Mutating a minibinder against ribosomal protein uL24

The target is large ribosomal subunit protein uL24 from Herpetosiphon aurantiacus.

Target sequence: MHVKKGDRVVVLSGREKGREGVIKLSLPKKERVVVENVNIVKKHVKPMGNRQGGILEVEAALHVSKVMLICPACGKPSRTGHRVNDEGKKVRVCKQCNADVA

Starting binder: GREERIRELTELVLELIRDQAEYIEDEEDLADVARYAASVVEEMMESEEEFEEVLNRAMAAYRAQ

Predicted structure:
Amino acid sequence: MHVKKGDRVVVLSGREKGREGVIKLSLPKKERVVVENVNIVKKHVKPMGNRQGGILEVEAALHVSKVMLICPACGKPSRTGHRVNDEGKKVRVCKQCNADVA
Amino acid sequence: GREERIRELTELVLELIRDQAEYIEDEEDLADVARYAASVVEEMMESEEEFEEVLNRAMAAYRAQ
Repeated sequence: MHVKKGDRVVVLSGREKGREGVIKLSLPKKERVVVENVNIVKKHVKPMGNRQGGILEVEAALHVSKVMLICPACGKPSRTGHRVNDEGKKVRVCKQCNADVA
Repeated sequence: GREERIRELTELVLELIRDQAEYIEDEEDLADVARYAASVVEEMMESEEEFEEVLNRAMAAYRAQ
């Protein structure tokens, strides 16, 4: 996947288009991510012991094709390439500004 | 009581795991989803021991289906 946990992303389409957030959870095999404060659904929770129950708000996963990385160096939504850094590790590179993206 | 709350939290966490994907085959993905799901309801738990117990029970229940 082109994004990972900890990345700031923008939603490209749908009801949440234009919202930004940090990826809290990634599911690489399903190509889905959970983005903080994005795609919130409500679940009714039954009373538990002394607790009355209520409404639980949960960020639901969305497909990675719906998000794009916001480069931490230039602040712009960008696709990424790859290169090998001075430590021999493969890193993402912002295609807008050519800065490394960890 | 306590045991009943833990059982109900386990069922809720299991439901939240299923909501993120209908079928999770990858063990690393399951562990990640399960911890996320448990963290959503962490405020309903009284200790780290309850958190780990609910987490482990939900993962075991998921694997058994």

All structures and effects here come from comparing computer predictions, not from measurements.

What does V33F do to the starting binder? V33, in the binder's second helix, rests against target L27. Computed binding goes down, and the model cannot place the binder reliably. A phenyl ring may be too bulky for this spot. The starting design remains the running best.

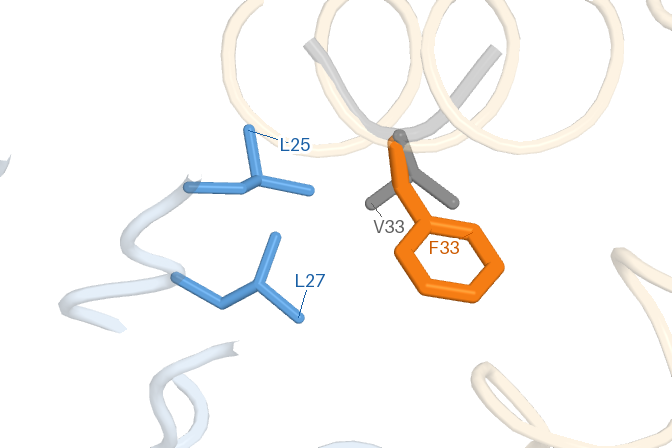
V33F near target L25 and L27, with the old side chain gray, the new one orange and target residues blue. These views use one predicted model apiece and draw its polar contacts as dashes; the text follows the consensus of the predictions, so the two can differ.

How do E8Q and Y36F fare together? Binder E8, in the first helix, touches target M48. Y36, in the second, lies against target L25, V34 and V58 and hydrogen-bonds to E59. The modelled interface improves, making this the running best. Q8 still meets M48, while F36 keeps the three hydrophobic contacts without the hydrogen bonds. That patch seems content with a nonpolar ring, though either mutation could account for the gain.

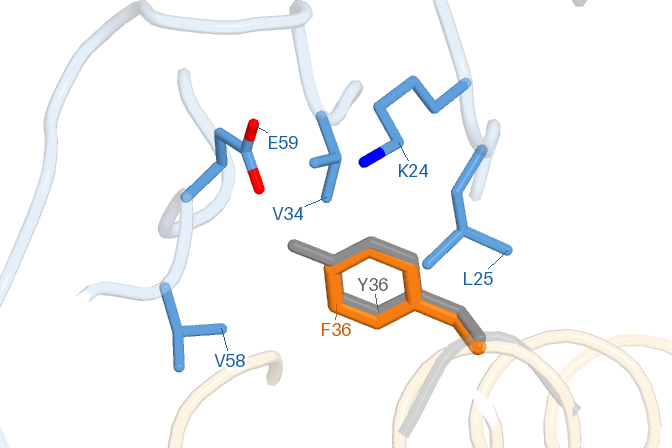
Y36F beside target K24, L25, V34, V58 and E59.

What about D26E with D32G? Binder D26, in the loop between the helices, contacts target K29, and D32 grazes target L25. Predicted binding is much weaker, with no dependable placement. Glycine may destabilize the second helix, but its effect cannot be separated from that of the longer loop side chain.

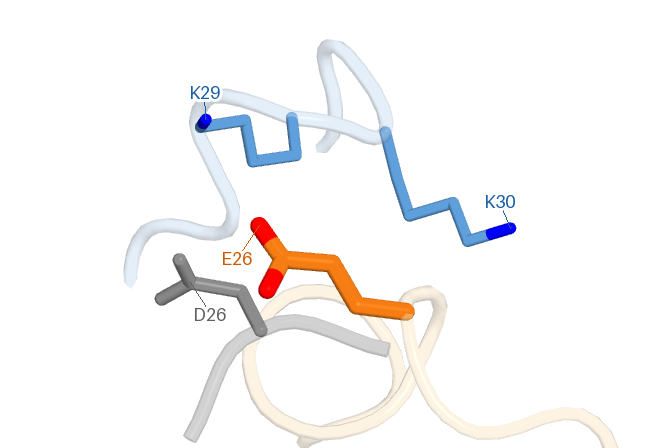
D26E, overlaid on the earlier pose, near target K29 and K30.

What follows from L12M and D32L? Binder L12 sits against target V45, while D32 only brushes L25. This is a far poorer predicted binder, and its position on the target is uncertain. Flexible methionine might fit less snugly than leucine, or the acid at 32 might matter more than its slight contact suggests.

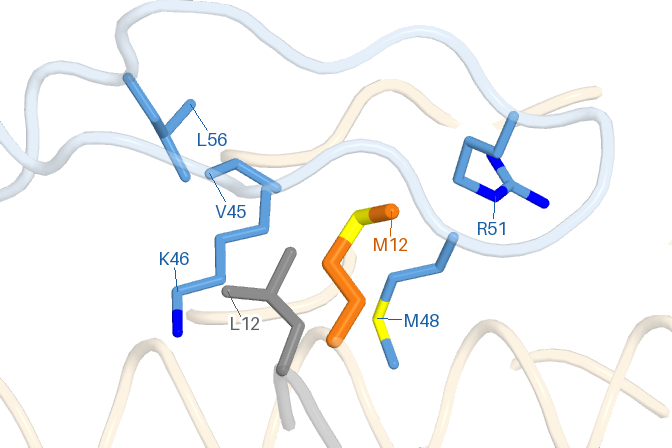
L12M among target V45, K46, M48, R51 and L56.

And if D32E is paired with V41I? Binder D32 and V41 lightly touch target L25 and L56, respectively. Computed binding drops sharply, leaving no trustworthy pose. The contacts do not explain this. All three designs replacing D32 have fared badly, which suggests a role for aspartate, although each carries another mutation.

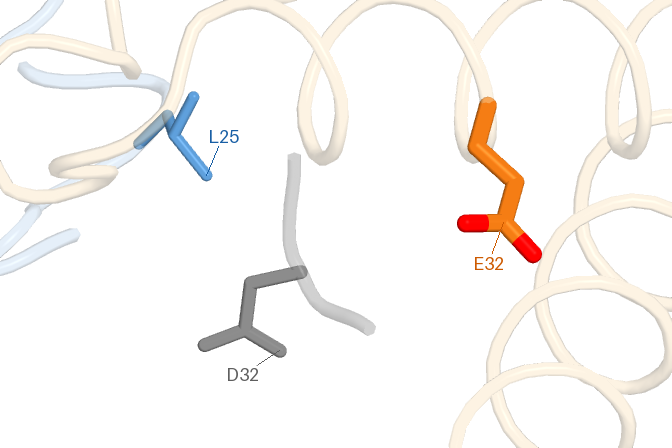
D32E, overlaid on the earlier pose, near target L25.

What comes of L16M with M44F? Binder L16 leans on target K43, and M44 on target R51. The modelled interface deteriorates badly, and no clear binding arrangement emerges. Both mutations keep hydrophobic character, so altered shape is a possible cause.

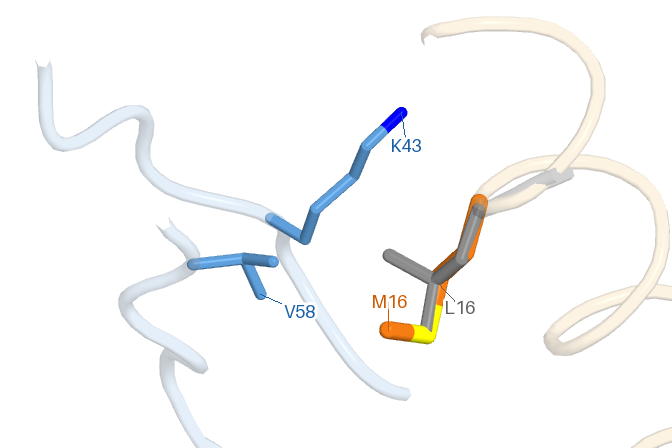
L16M, overlaid on the earlier pose, near target K43 and V58.

Where do E15L and V41A lead? Binder E15 forms a salt bridge with target K43, and V41 just reaches L56. Predicted binding weakens greatly, and the model is unsure where the binder belongs. Leucine cannot pair with a charge and alanine offers less hydrophobic surface, so either could contribute.

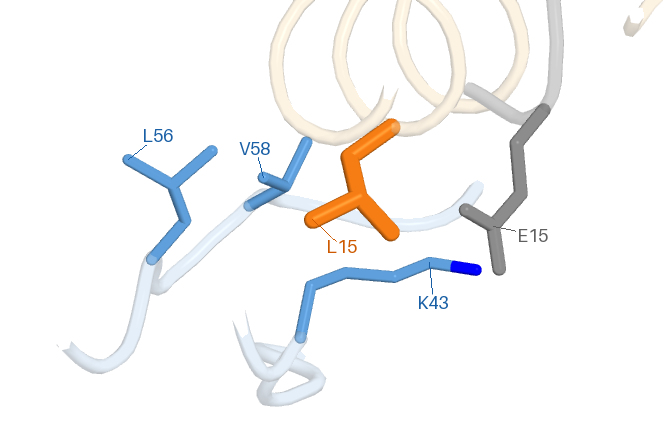
E15L, overlaid on the earlier pose, near target K43, L56 and V58.

How does the binder respond to Q20H and V40N? Its Q20 hydrogen-bonds to the backbone of target E59 and A61, and V40 nestles against target L56 and V58. Computed binding goes down. H20 keeps only the bond to E59, and N40 touches only V58. A polar amide probably suits these hydrophobic neighbours less well, though the lost hydrogen bond could also count.

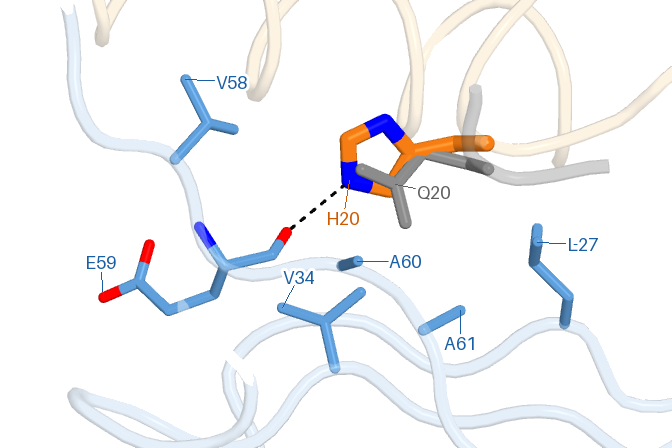
Q20H among target L27, V34, V58, E59, A60 and A61.

What happens with Q20Y and A37L? Binder Q20 has those same two backbone bonds, while A37 makes no lasting contact with the target. Predicted binding is much stronger, and this becomes the running best. Y20 bonds only to E59, so the bond to A61 appears dispensable, and L37 skims V58. Binder Y23 trades its backbone bond to target K30 for contacts with L27, R32 and A61, while V33 leaves L27. The larger side chains may settle the binder into a closer fit, but neither is tested alone.

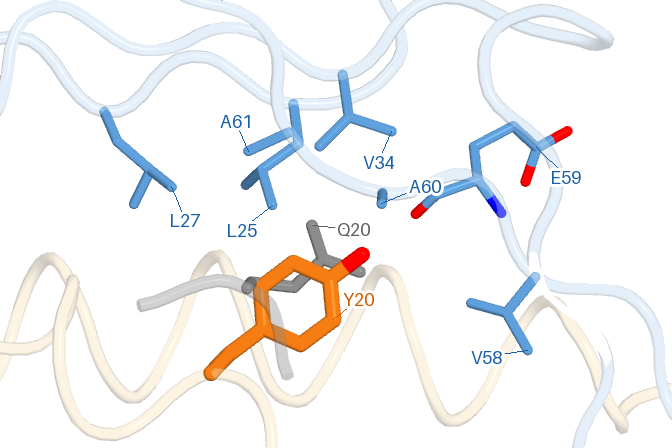
Q20Y among target L25, L27, V34, V58, E59, A60 and A61.

What does V41I do by itself? In the running best, binder V41 rests on target L56. The result is a better predicted binder and is carried forward. I41 keeps that contact, its extra carbon plausibly filling the space more fully. Binder D26 gains contact with K29 and V33 with L27, while E15 and L16 leave K43, so the E15 salt bridge is not essential here. The earlier setback with V41I may reflect D32E or the different surrounding sequence.

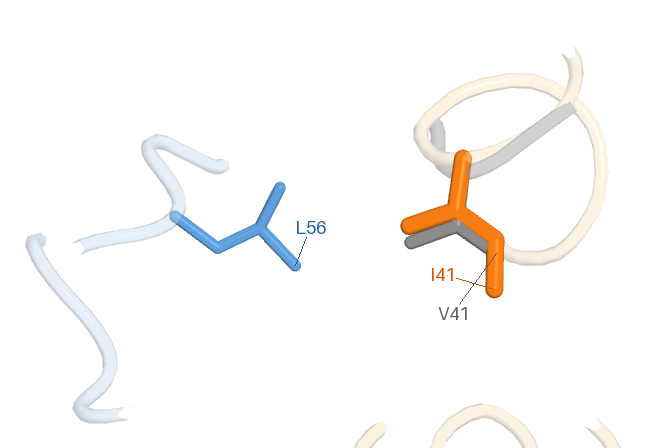
V41I beside target L56.

How do L9I and M45F compare? Binder L9 touches target M48, whereas M45, in a loop, has no consistent target partner. The modelled interface deteriorates. Neither new residue holds a contact, and the binder loses both V33's contact with L27 and a salt bridge from E28 to K29. Isoleucine branches nearer the backbone and may not reach M48, though M45F could share the responsibility.

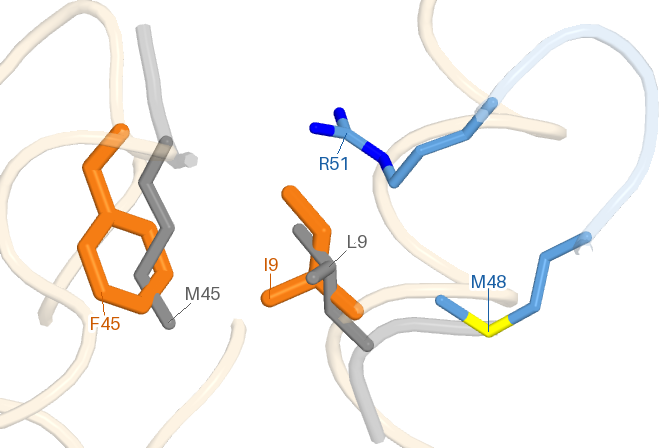
L9I and M45F with target M48 and R51.

What is the effect of A38S? Binder A38, in the second helix, stands clear of the target. Computed binding is essentially unchanged, and the running best is retained. S38 also stays clear, while binder L16 regains target K43. A small swap away from the interface probably matters little.

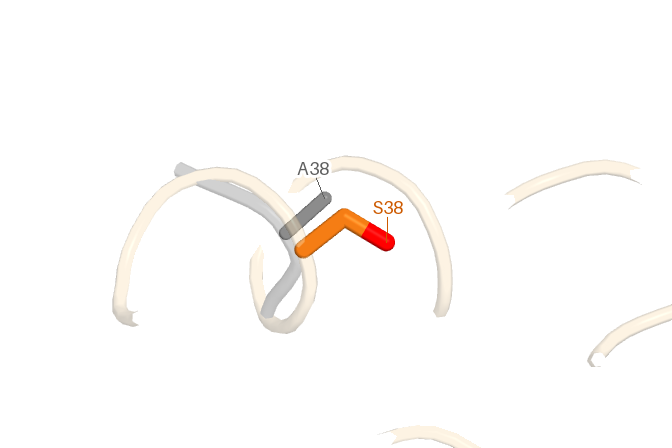
A38S, with no target residue close enough to draw.

What results from E25F with F36K? Binder E25, in the loop, touches target K29 and forms a salt bridge with K30. F36 covers target K24, L25, V34 and V58. This is a much poorer predicted binder, with no convincing pose. One mutation removes an acid beside lysines and the other puts a charge on a hydrophobic patch, and either could be costly.

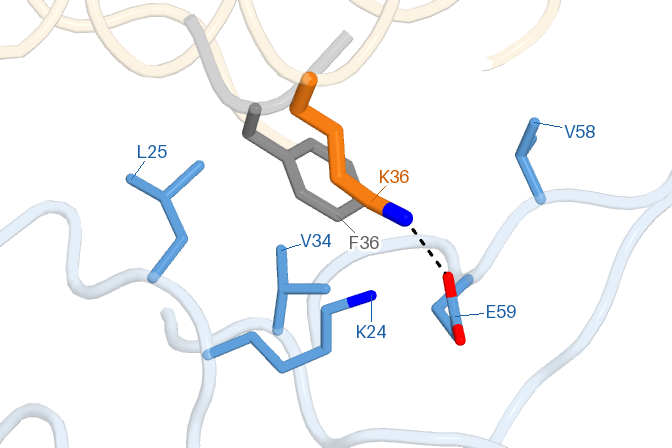
F36K beside target K24, L25, V34, V58 and E59.

How about Q8Y and D26K? Binder Q8 touches target M48 and hydrogen-bonds to the G49 backbone, while D26 has a salt bridge with target K29. Computed binding falls steeply. Y8 meets M48 and R51 but lacks the hydrogen bond, and K26 loses hold of the target. Nearby binder residues E25, E28 and D29 shed contacts too. Repulsion from K29 is a plausible cause, although Q8Y may add to it.

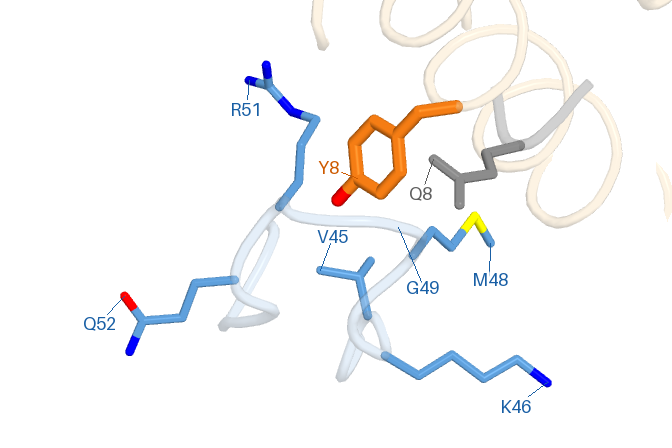
Q8Y among target V45, K46, M48, G49, R51 and Q52.

What does E43K change? Binder E43, in the second helix, has no regular contact with the target. Predicted binding is weaker. The new lysine makes none either. Binder E15 and L16 return to the target's K43, but D26 and E28 lose contacts with K29, and D29 with L27. Local contacts offer no explanation, though a less negative binder may be less attracted to this lysine-rich surface.

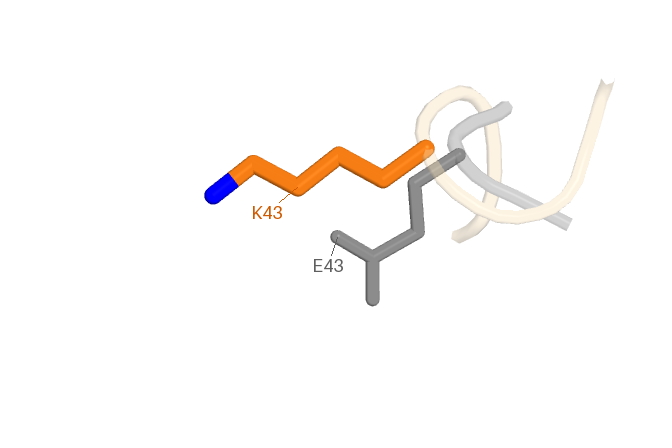
E43K, with no target residue close enough to draw.

What do E25K and D26E do together? Binder E25 and D26 form salt bridges with target K30 and K29, respectively. The modelled interface deteriorates severely. E26 keeps its bridge, but K25 puts a positive charge near K30, and binder E28 and D29 lose their bridges to K29. Repulsion is the likely reason, although D26E also featured in an earlier large decline and may not be harmless.

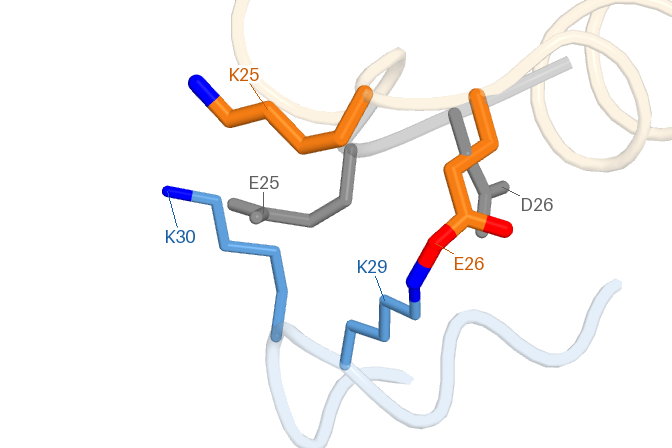
E25K and D26E beside target K29 and K30.

Which design comes out best overall? The one carrying E8Q, Q20Y, Y36F, A37L and V41I has a confidently modelled interface and far stronger predicted binding than the start.

Final binder: GREERIRQLTELVLELIRDYAEYIEDEEDLADVARFLASVIEEMMESEEEFEEVLNRAMAAYRAQ

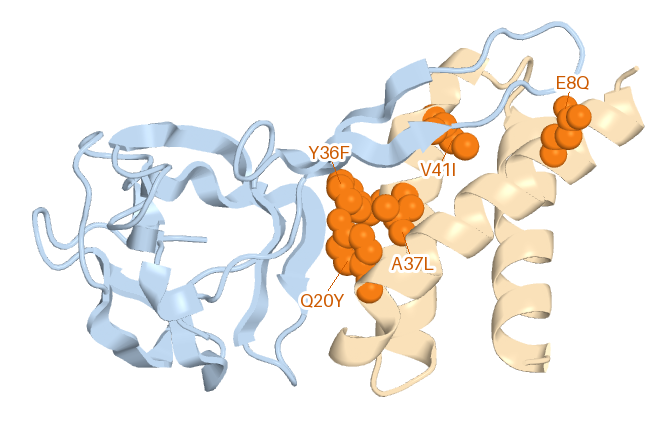
The final complex, with the target pale blue, the binder pale orange and mutated side chains as orange spheres.

What does this target want from a binder? The predictions favor hydrophobic side chains along its exposed strands: binder F36 over L25, V34 and V58, V33 by L25 and L27, L12 on V45, and L16, V40 and I41 around L56. They favor Y23 against target L27, K30, R32 and A61, and Y20, bonded to the E59 backbone, together with L37. Binder Q8 and L9 hold the target loop around M48.

The predictions also favor acids facing the target's lysines: binder E25 toward K30, D26, E28 and D29 toward K29, and D19 toward K43. They argue against phenylalanine at binder position 33 and lysine at 43. With less certainty, because these mutations came in pairs, they discourage lysine at 25 or 26, charged or polar residues at 36 or 40, and replacing D32.